A binder for this DUF4286 family protein faces a mostly helical surface where leucines, alanines and a tryptophan lie among lysines, arginines and acidic residues. The chemical problem is to cover the nonpolar groups without stranding the neighboring charges away from water or a partner.

Target sequence: MAAKQSYLWLVWTRCAPELEAEFNKWYDEVHIPMLTRDGHIVSVRRLKLSGLVESPQPPYLAIYEFKDEATFKLWLAGDALADARKEMKETWDGRDMEIKSRAFYAPVSHWG

Starting binder, a minibinder of 84 residues: DDDDDSEETRESYRRLFERIKRKYDNGEALDRSERLELIAVIDLLASRGNQELSNELIRYMLDDEFSRERIEEIERVLEEILRR

The structures and changes in binding described here are all computed, and none is measured.

At the start, binder helix 2 lays R32, R35, L36, I39 and D43 along the target's K73 to D79 stretch. Helix 3 brings M61, L62 and D63 toward the target's W9, L76, R85 and R102. Each step makes several replacements in the parent, the best design so far. Replacements are always in the binder, and their contact partners are in the target.

## Step 1

With R35H, I39L and L62M, predicted affinity falls sharply. The model cannot place this binder reliably. In the parent, R35 pairs with the target's D79 and hydrogen-bonds to the A77 backbone. Histidine is shorter and mostly neutral, so it probably cannot do both, though the two hydrophobic swaps may also contribute.

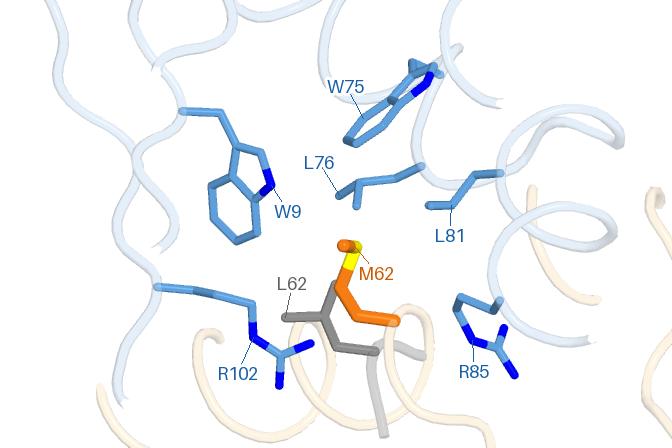
L62M near the target's W9, L76 and R102, with the old side chain gray, the new one orange and target residues blue. Only one of the repeated predictions is pictured each time, with dashes for its possible hydrogen bonds; the text follows the consensus of the predictions, so the two can differ.

## Step 2

L36V, I39F and D63T are strongly disfavored by the calculation. The shorter V36 hardly reaches the target's A77, F39 keeps K73 but loses L76, and neutral T63 gives up the salt bridge to R102. Both nonpolar coverage and charge pairing suffer, so either could explain the drop.

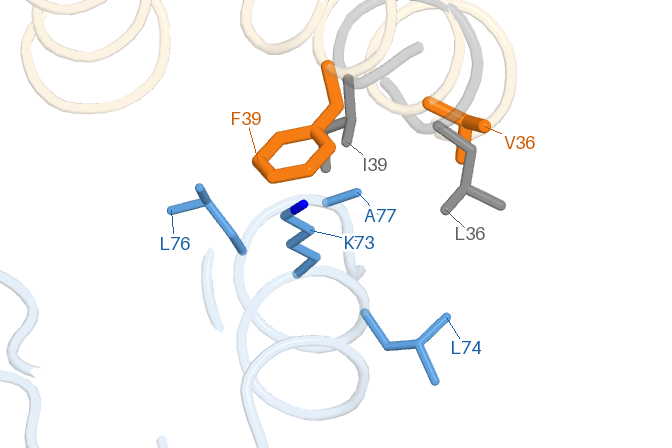
I39F and L36V with the target's K73, L76 and A77.

## Step 3

Combining R32I, R35H and L62Y makes the binder much less likely to bind, by the model. No dependable complex emerges. Both arginines beside the target's D79 are gone, and tyrosine brings a ring and hydroxyl to where leucine fitted against W9, L76 and R102.

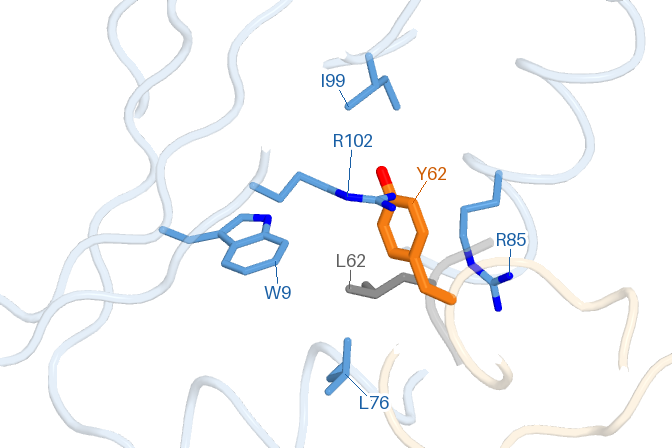
L62Y laid onto the parent's pose, near the target's W9, L76 and R102.

## Step 4

After R32H, R35G and M61Q, the modelled interface deteriorates badly. The binder's position is uncertain, leaving only the old contacts to reason from. Glycine cannot reach the target's D79 and tends to destabilize a helix, while glutamine puts a polar amide where methionine touched L76.

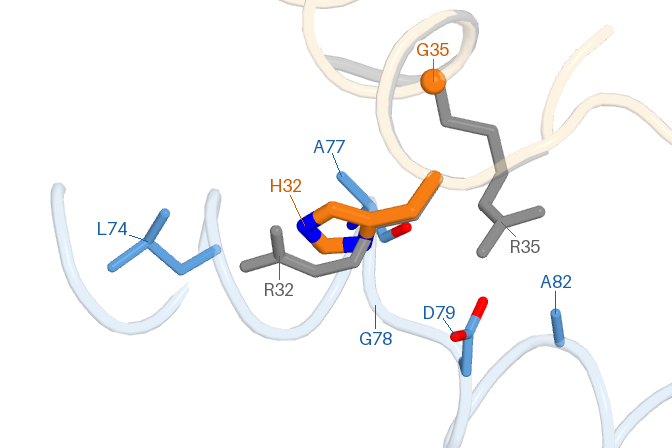
R32H and R35G laid onto the parent's pose, near the target's A77 and D79.

## Step 5

R35M, L36V and M61D bring a large fall in predicted affinity. Again the docking is unresolved. Methionine retains much of arginine's length but cannot pair with the target's D79, and aspartate puts a charge where M61 met the nonpolar L76. Both are plausible costs.

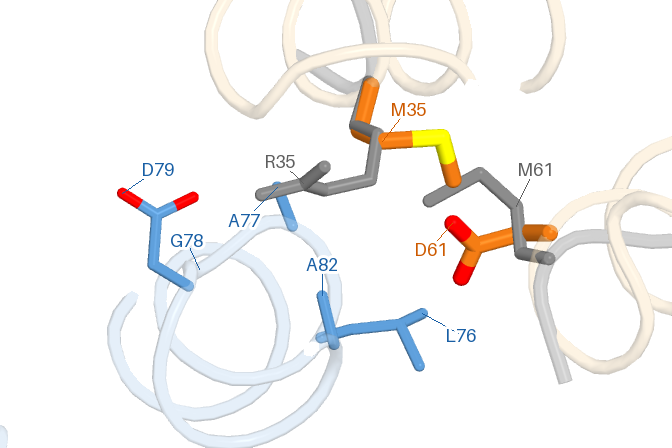
R35M and M61D laid onto the parent's pose, near the target's L76, A77 and D79.

## Step 6

The calculation heavily disfavors R35K, L62F and D64N. K35 still rests against the target's A77 but loses the backbone hydrogen bond and the D79 salt bridge, suggesting that positive charge alone cannot stand in for arginine's forked guanidinium. N64 makes no lasting contact, and binder D43 comes near the like-charged E69. F62 adds contacts with L81 and R85, and D63 pairs with R85, but these gains apparently do not compensate.

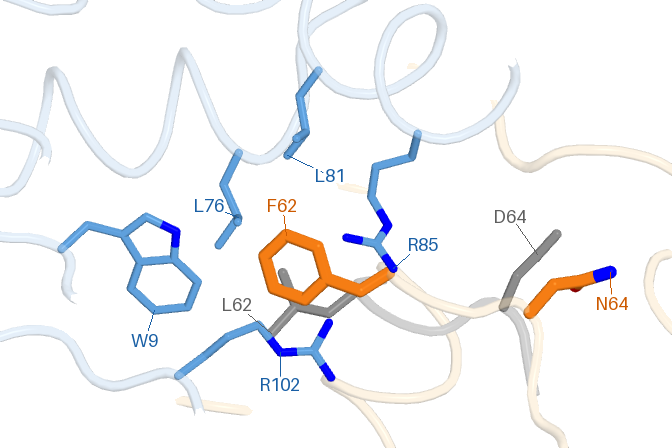
L62F and D64N with the target's W9, L76, L81, R85 and R102.

## Step 7

R32M, L36M and D63E leave predicted affinity about level, and the parent is retained. M32 lies against the target's G78 instead of D79, M36 reaches L74 as well as A77, and E63 preserves the R102 salt bridge. This suggests that arginine is not essential at 32 and that either acid can serve at 63.

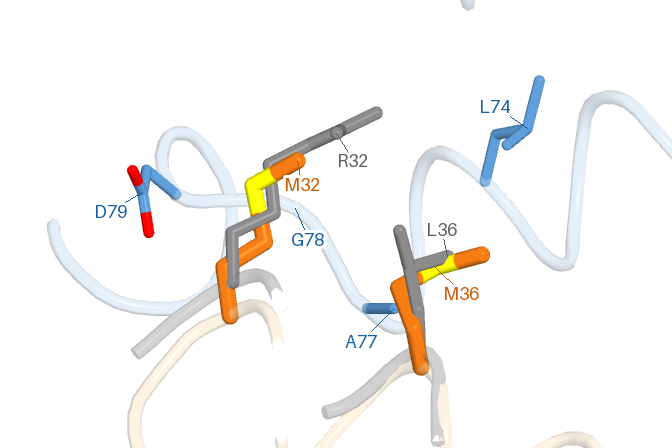
R32M and L36M with the target's L74, A77, G78 and D79.

## Step 8

With R35S, I39D and D64N, the design is far less likely to bind, by the model. It finds no convincing placement. Serine is too short to reproduce arginine's link to the target's D79. Aspartate at 39 might seem a partner for K73, but it also removes the hydrocarbon that covered L76.

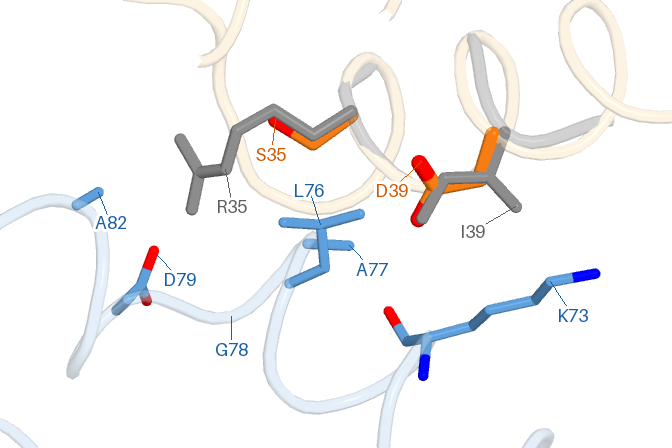
I39D and R35S laid onto the parent's pose, near the target's K73, L76 and D79.

## Step 9

A46Q, N50H and I58V raise predicted affinity, and this design becomes the parent. None of the old side chains held a steady contact. Now Q46, further along helix 2, hydrogen-bonds to the target's K73, and V58 in helix 3 settles against L76, while H50 in the loop remains unengaged. Extending the interface around residues already contacted probably helps, though the credit cannot be divided.

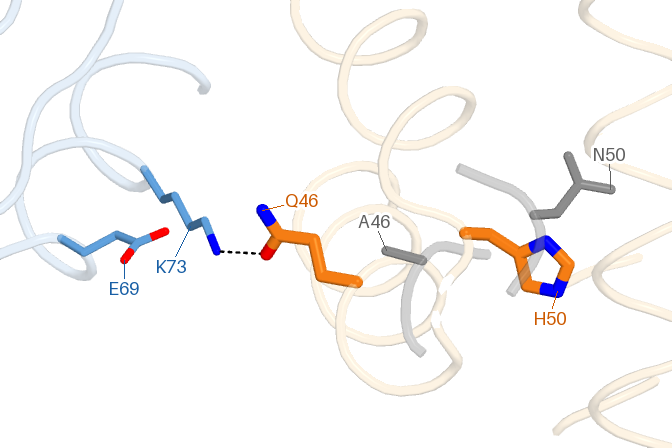
A46Q and N50H with the target's E69 and K73.

## Step 10

Predicted affinity drops steeply with R32K, M61R and D63E. K32 only brushes the target's A77 to D79 turn. R61 gains hydrogen bonds to the L76 and G78 backbones, but brings its positive charge close to R85. E63 still pairs with R102 and was tolerated in step 7, so repulsion at 61 and looser contact at 32 are likelier causes.

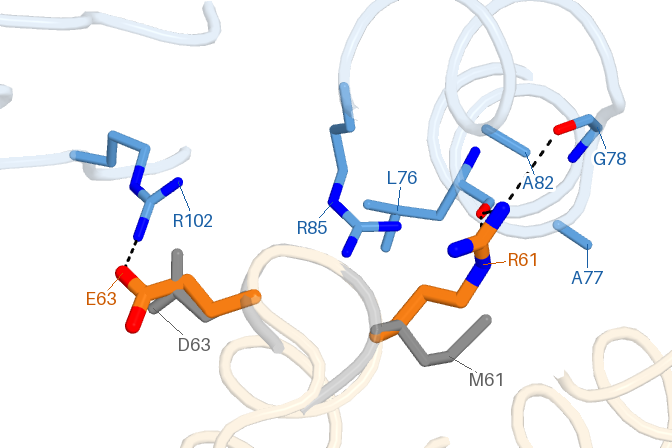
M61R and D63E with the target's L76, G78, R85 and R102.

## Step 11

R32F, I39W and D64Y make the modelled interface much worse. No trustworthy arrangement is found. The parent's I39 fits against the target's K73, L76 and A77, where tryptophan may be too bulky, but with aromatic rings also arriving at 32 and 64 that remains a guess.

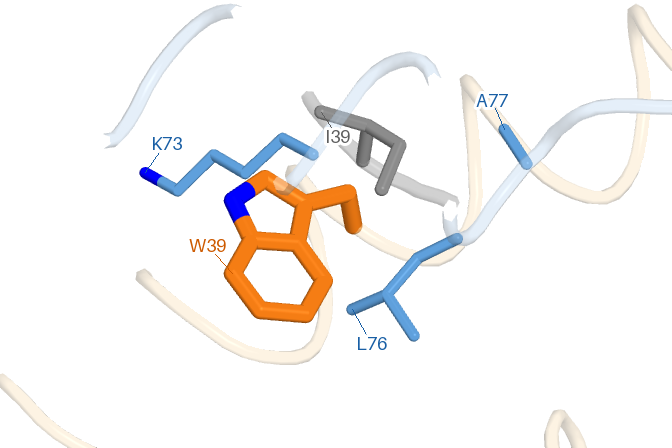
I39W with the target's K73, L76 and A77.

## Step 12

A29D, L36E and D64G are favored by the calculation and carried forward. D29, in a previously unengaged loop position, forms a salt bridge with the target's R85, and binder R32 now pairs with D79 and lies against G78. E36 only grazes A77, G64 only grazes R85, and L62 loses a backbone hydrogen bond to R85. The added charge pairing may outweigh the losses, and leucine at 36 appears dispensable.

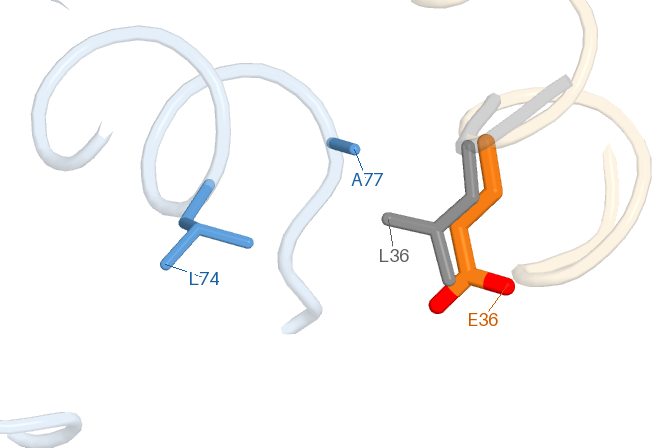
L36E with the target's L74 and A77.

## Step 13

With Y24N, M61L and L78S, the modelled interface improves, giving a new parent. Binder positions 24 and 78, in helices 1 and 4, make no steady target contact before or after. L61 touches the target's L76 only lightly, where methionine lay against L76 and A77. Meanwhile, binder E65 gains a salt bridge with K89. A small repositioning could be responsible, but contacts at the replaced positions do not explain the gain.

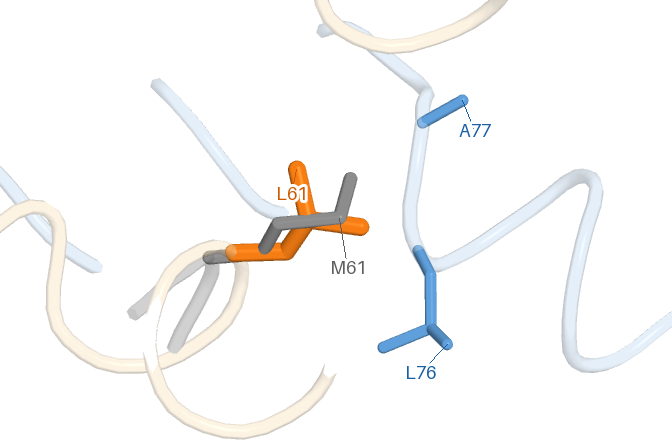
M61L with the target's L76 and A77.

## Step 14

E36K, I42V and D43V lower predicted affinity, so the parent stays. Positions 36 and 42 remain marginal contacts. V43 sits against the target's K73 but cannot pair with its charge as aspartate did, which is the most evident cost. Binder R32 also slips off G78, and I39 off A77.

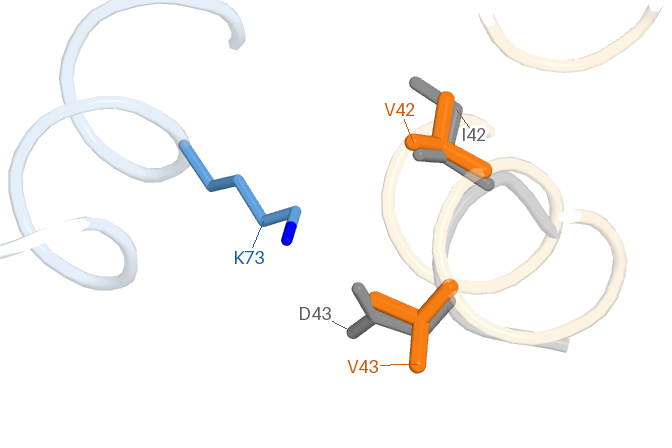
D43V and I42V with the target's K73.

## Step 15

R32D, L62W and D63W leave the binder much less likely to bind, by the model. D32 faces the target's D79, turning attraction into repulsion. W62 reaches W75 and L81 but abandons L76. W63 lies against I99 and R102 and makes a backbone hydrogen bond to R85, yet forfeits the R102 salt bridge. The extra aromatic contact seems a poor trade for charge complementarity.

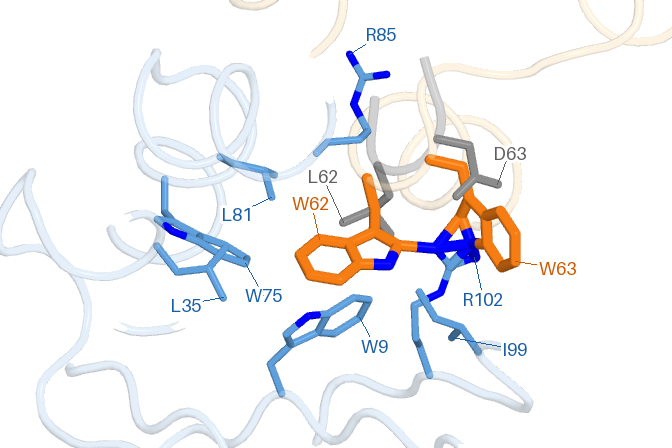
L62W and D63W with the target's W9, W75, L81, I99 and R102.

## Step 16

R32S, L61I and G64L are disfavored by a wide margin in the calculation. Short S32 loses the salt bridge to the target's D79 and the contact with G78, and binder I39 leaves A77. I61 is as peripheral as leucine was. L64 gains contact with R85, but may restrict a loop that glycine left flexible.

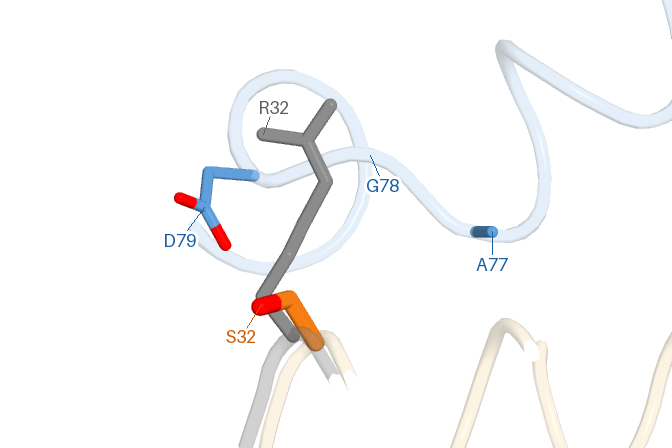
R32S with the target's A77, G78 and D79.

## Step 17

On introducing I39M, D63K and E65N, predicted affinity falls a long way. The salt bridges to the target's R102 and K89 both disappear. M39 loses A77, and binder V58 and L62 both come off L76. New backbone hydrogen bonds from 62 and 63 to R85, and an R35 contact with A82, seem unable to make up for this.

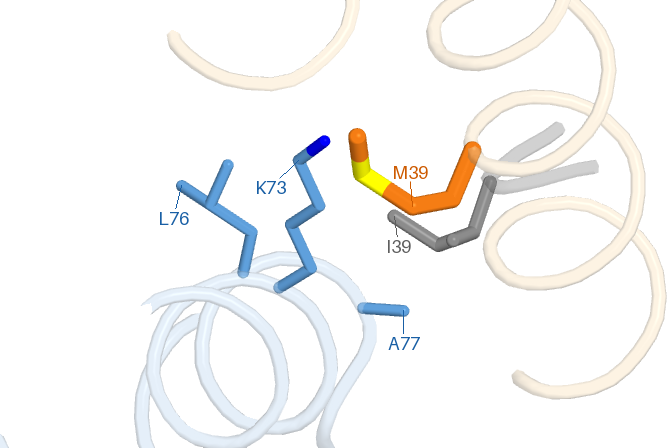
I39M with the target's K73, L76 and A77.

## Step 18

The modelled interface deteriorates severely with D29Y, R35Y and G64W. The model settles on no reliable complex. D29 by now only skims the target's R85 and K86, so the clearer loss is R35's hold on D79 and the A77 backbone. The bulky loop residues may add strain.

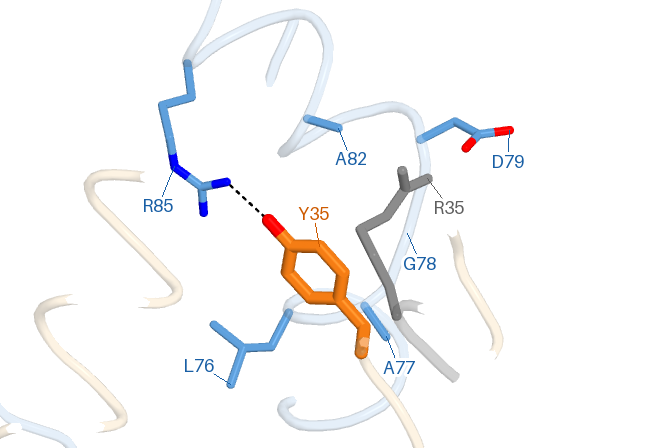
R35Y with the target's A77, G78 and D79.

## Step 19

R32S, Q46M and L62R are strongly disfavored by the calculation. The binding geometry is uncertain. Serine cannot retain the salt bridge to the target's D79, nor methionine the hydrogen bond to K73. Arginine at 62 would put positive charge against W9 and L76, near R102.

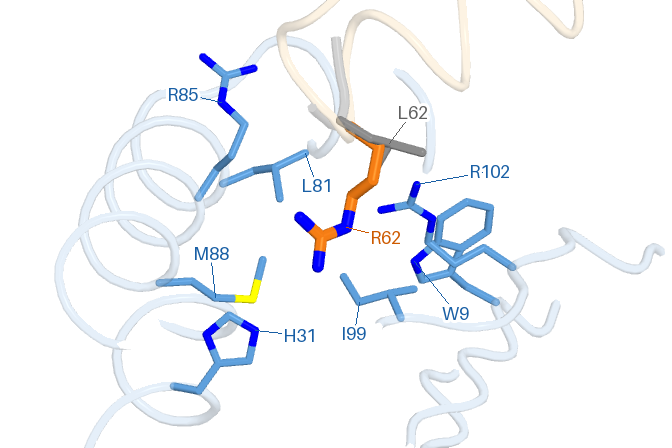
L62R with the target's W9, R85 and R102.

## What the target asks of a binder

The best design is the one from step 13, which also carries the replacements of steps 9 and 12. Its predicted affinity is far above that of the start, and its interface is modelled with confidence.

Final sequence: DDDDDSEETRESYRRLFERIKRKNDNGEDLDRSEREELIAVIDLLQSRGHQELSNELVRYLLDGEFSRERIEEIERVSEEILRR

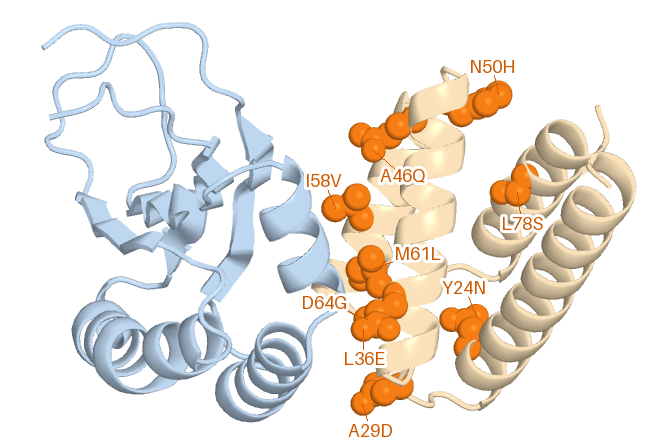
The whole final complex, with the target pale blue, the binder pale orange and side chains that differ from the start as orange spheres.

The predictions favor a compact aliphatic center: binder I39, V58 and L62 around the target's L76, with L62 also meeting W9 and R102. They favor arginine at 35, where it engages both D79 and the A77 backbone. Every design that changed 35, 39 or 62 fares much worse in the calculation, although none of those replacements was made alone.

Around that center, the model prefers matched polar partners: binder D43 and Q46 for the target's K73, an acid at 63 for R102, and E65 for K89. Arginine at 32 adds a pairing with D79, though methionine was tolerated there in one combination. Position 36 is comparatively permissive.

The predictions argue against aromatic or charged residues at 39 and 62, an acid at 32 facing the target's D79, a base at 61 near R85, and giving up salt bridges for extra nonpolar contact.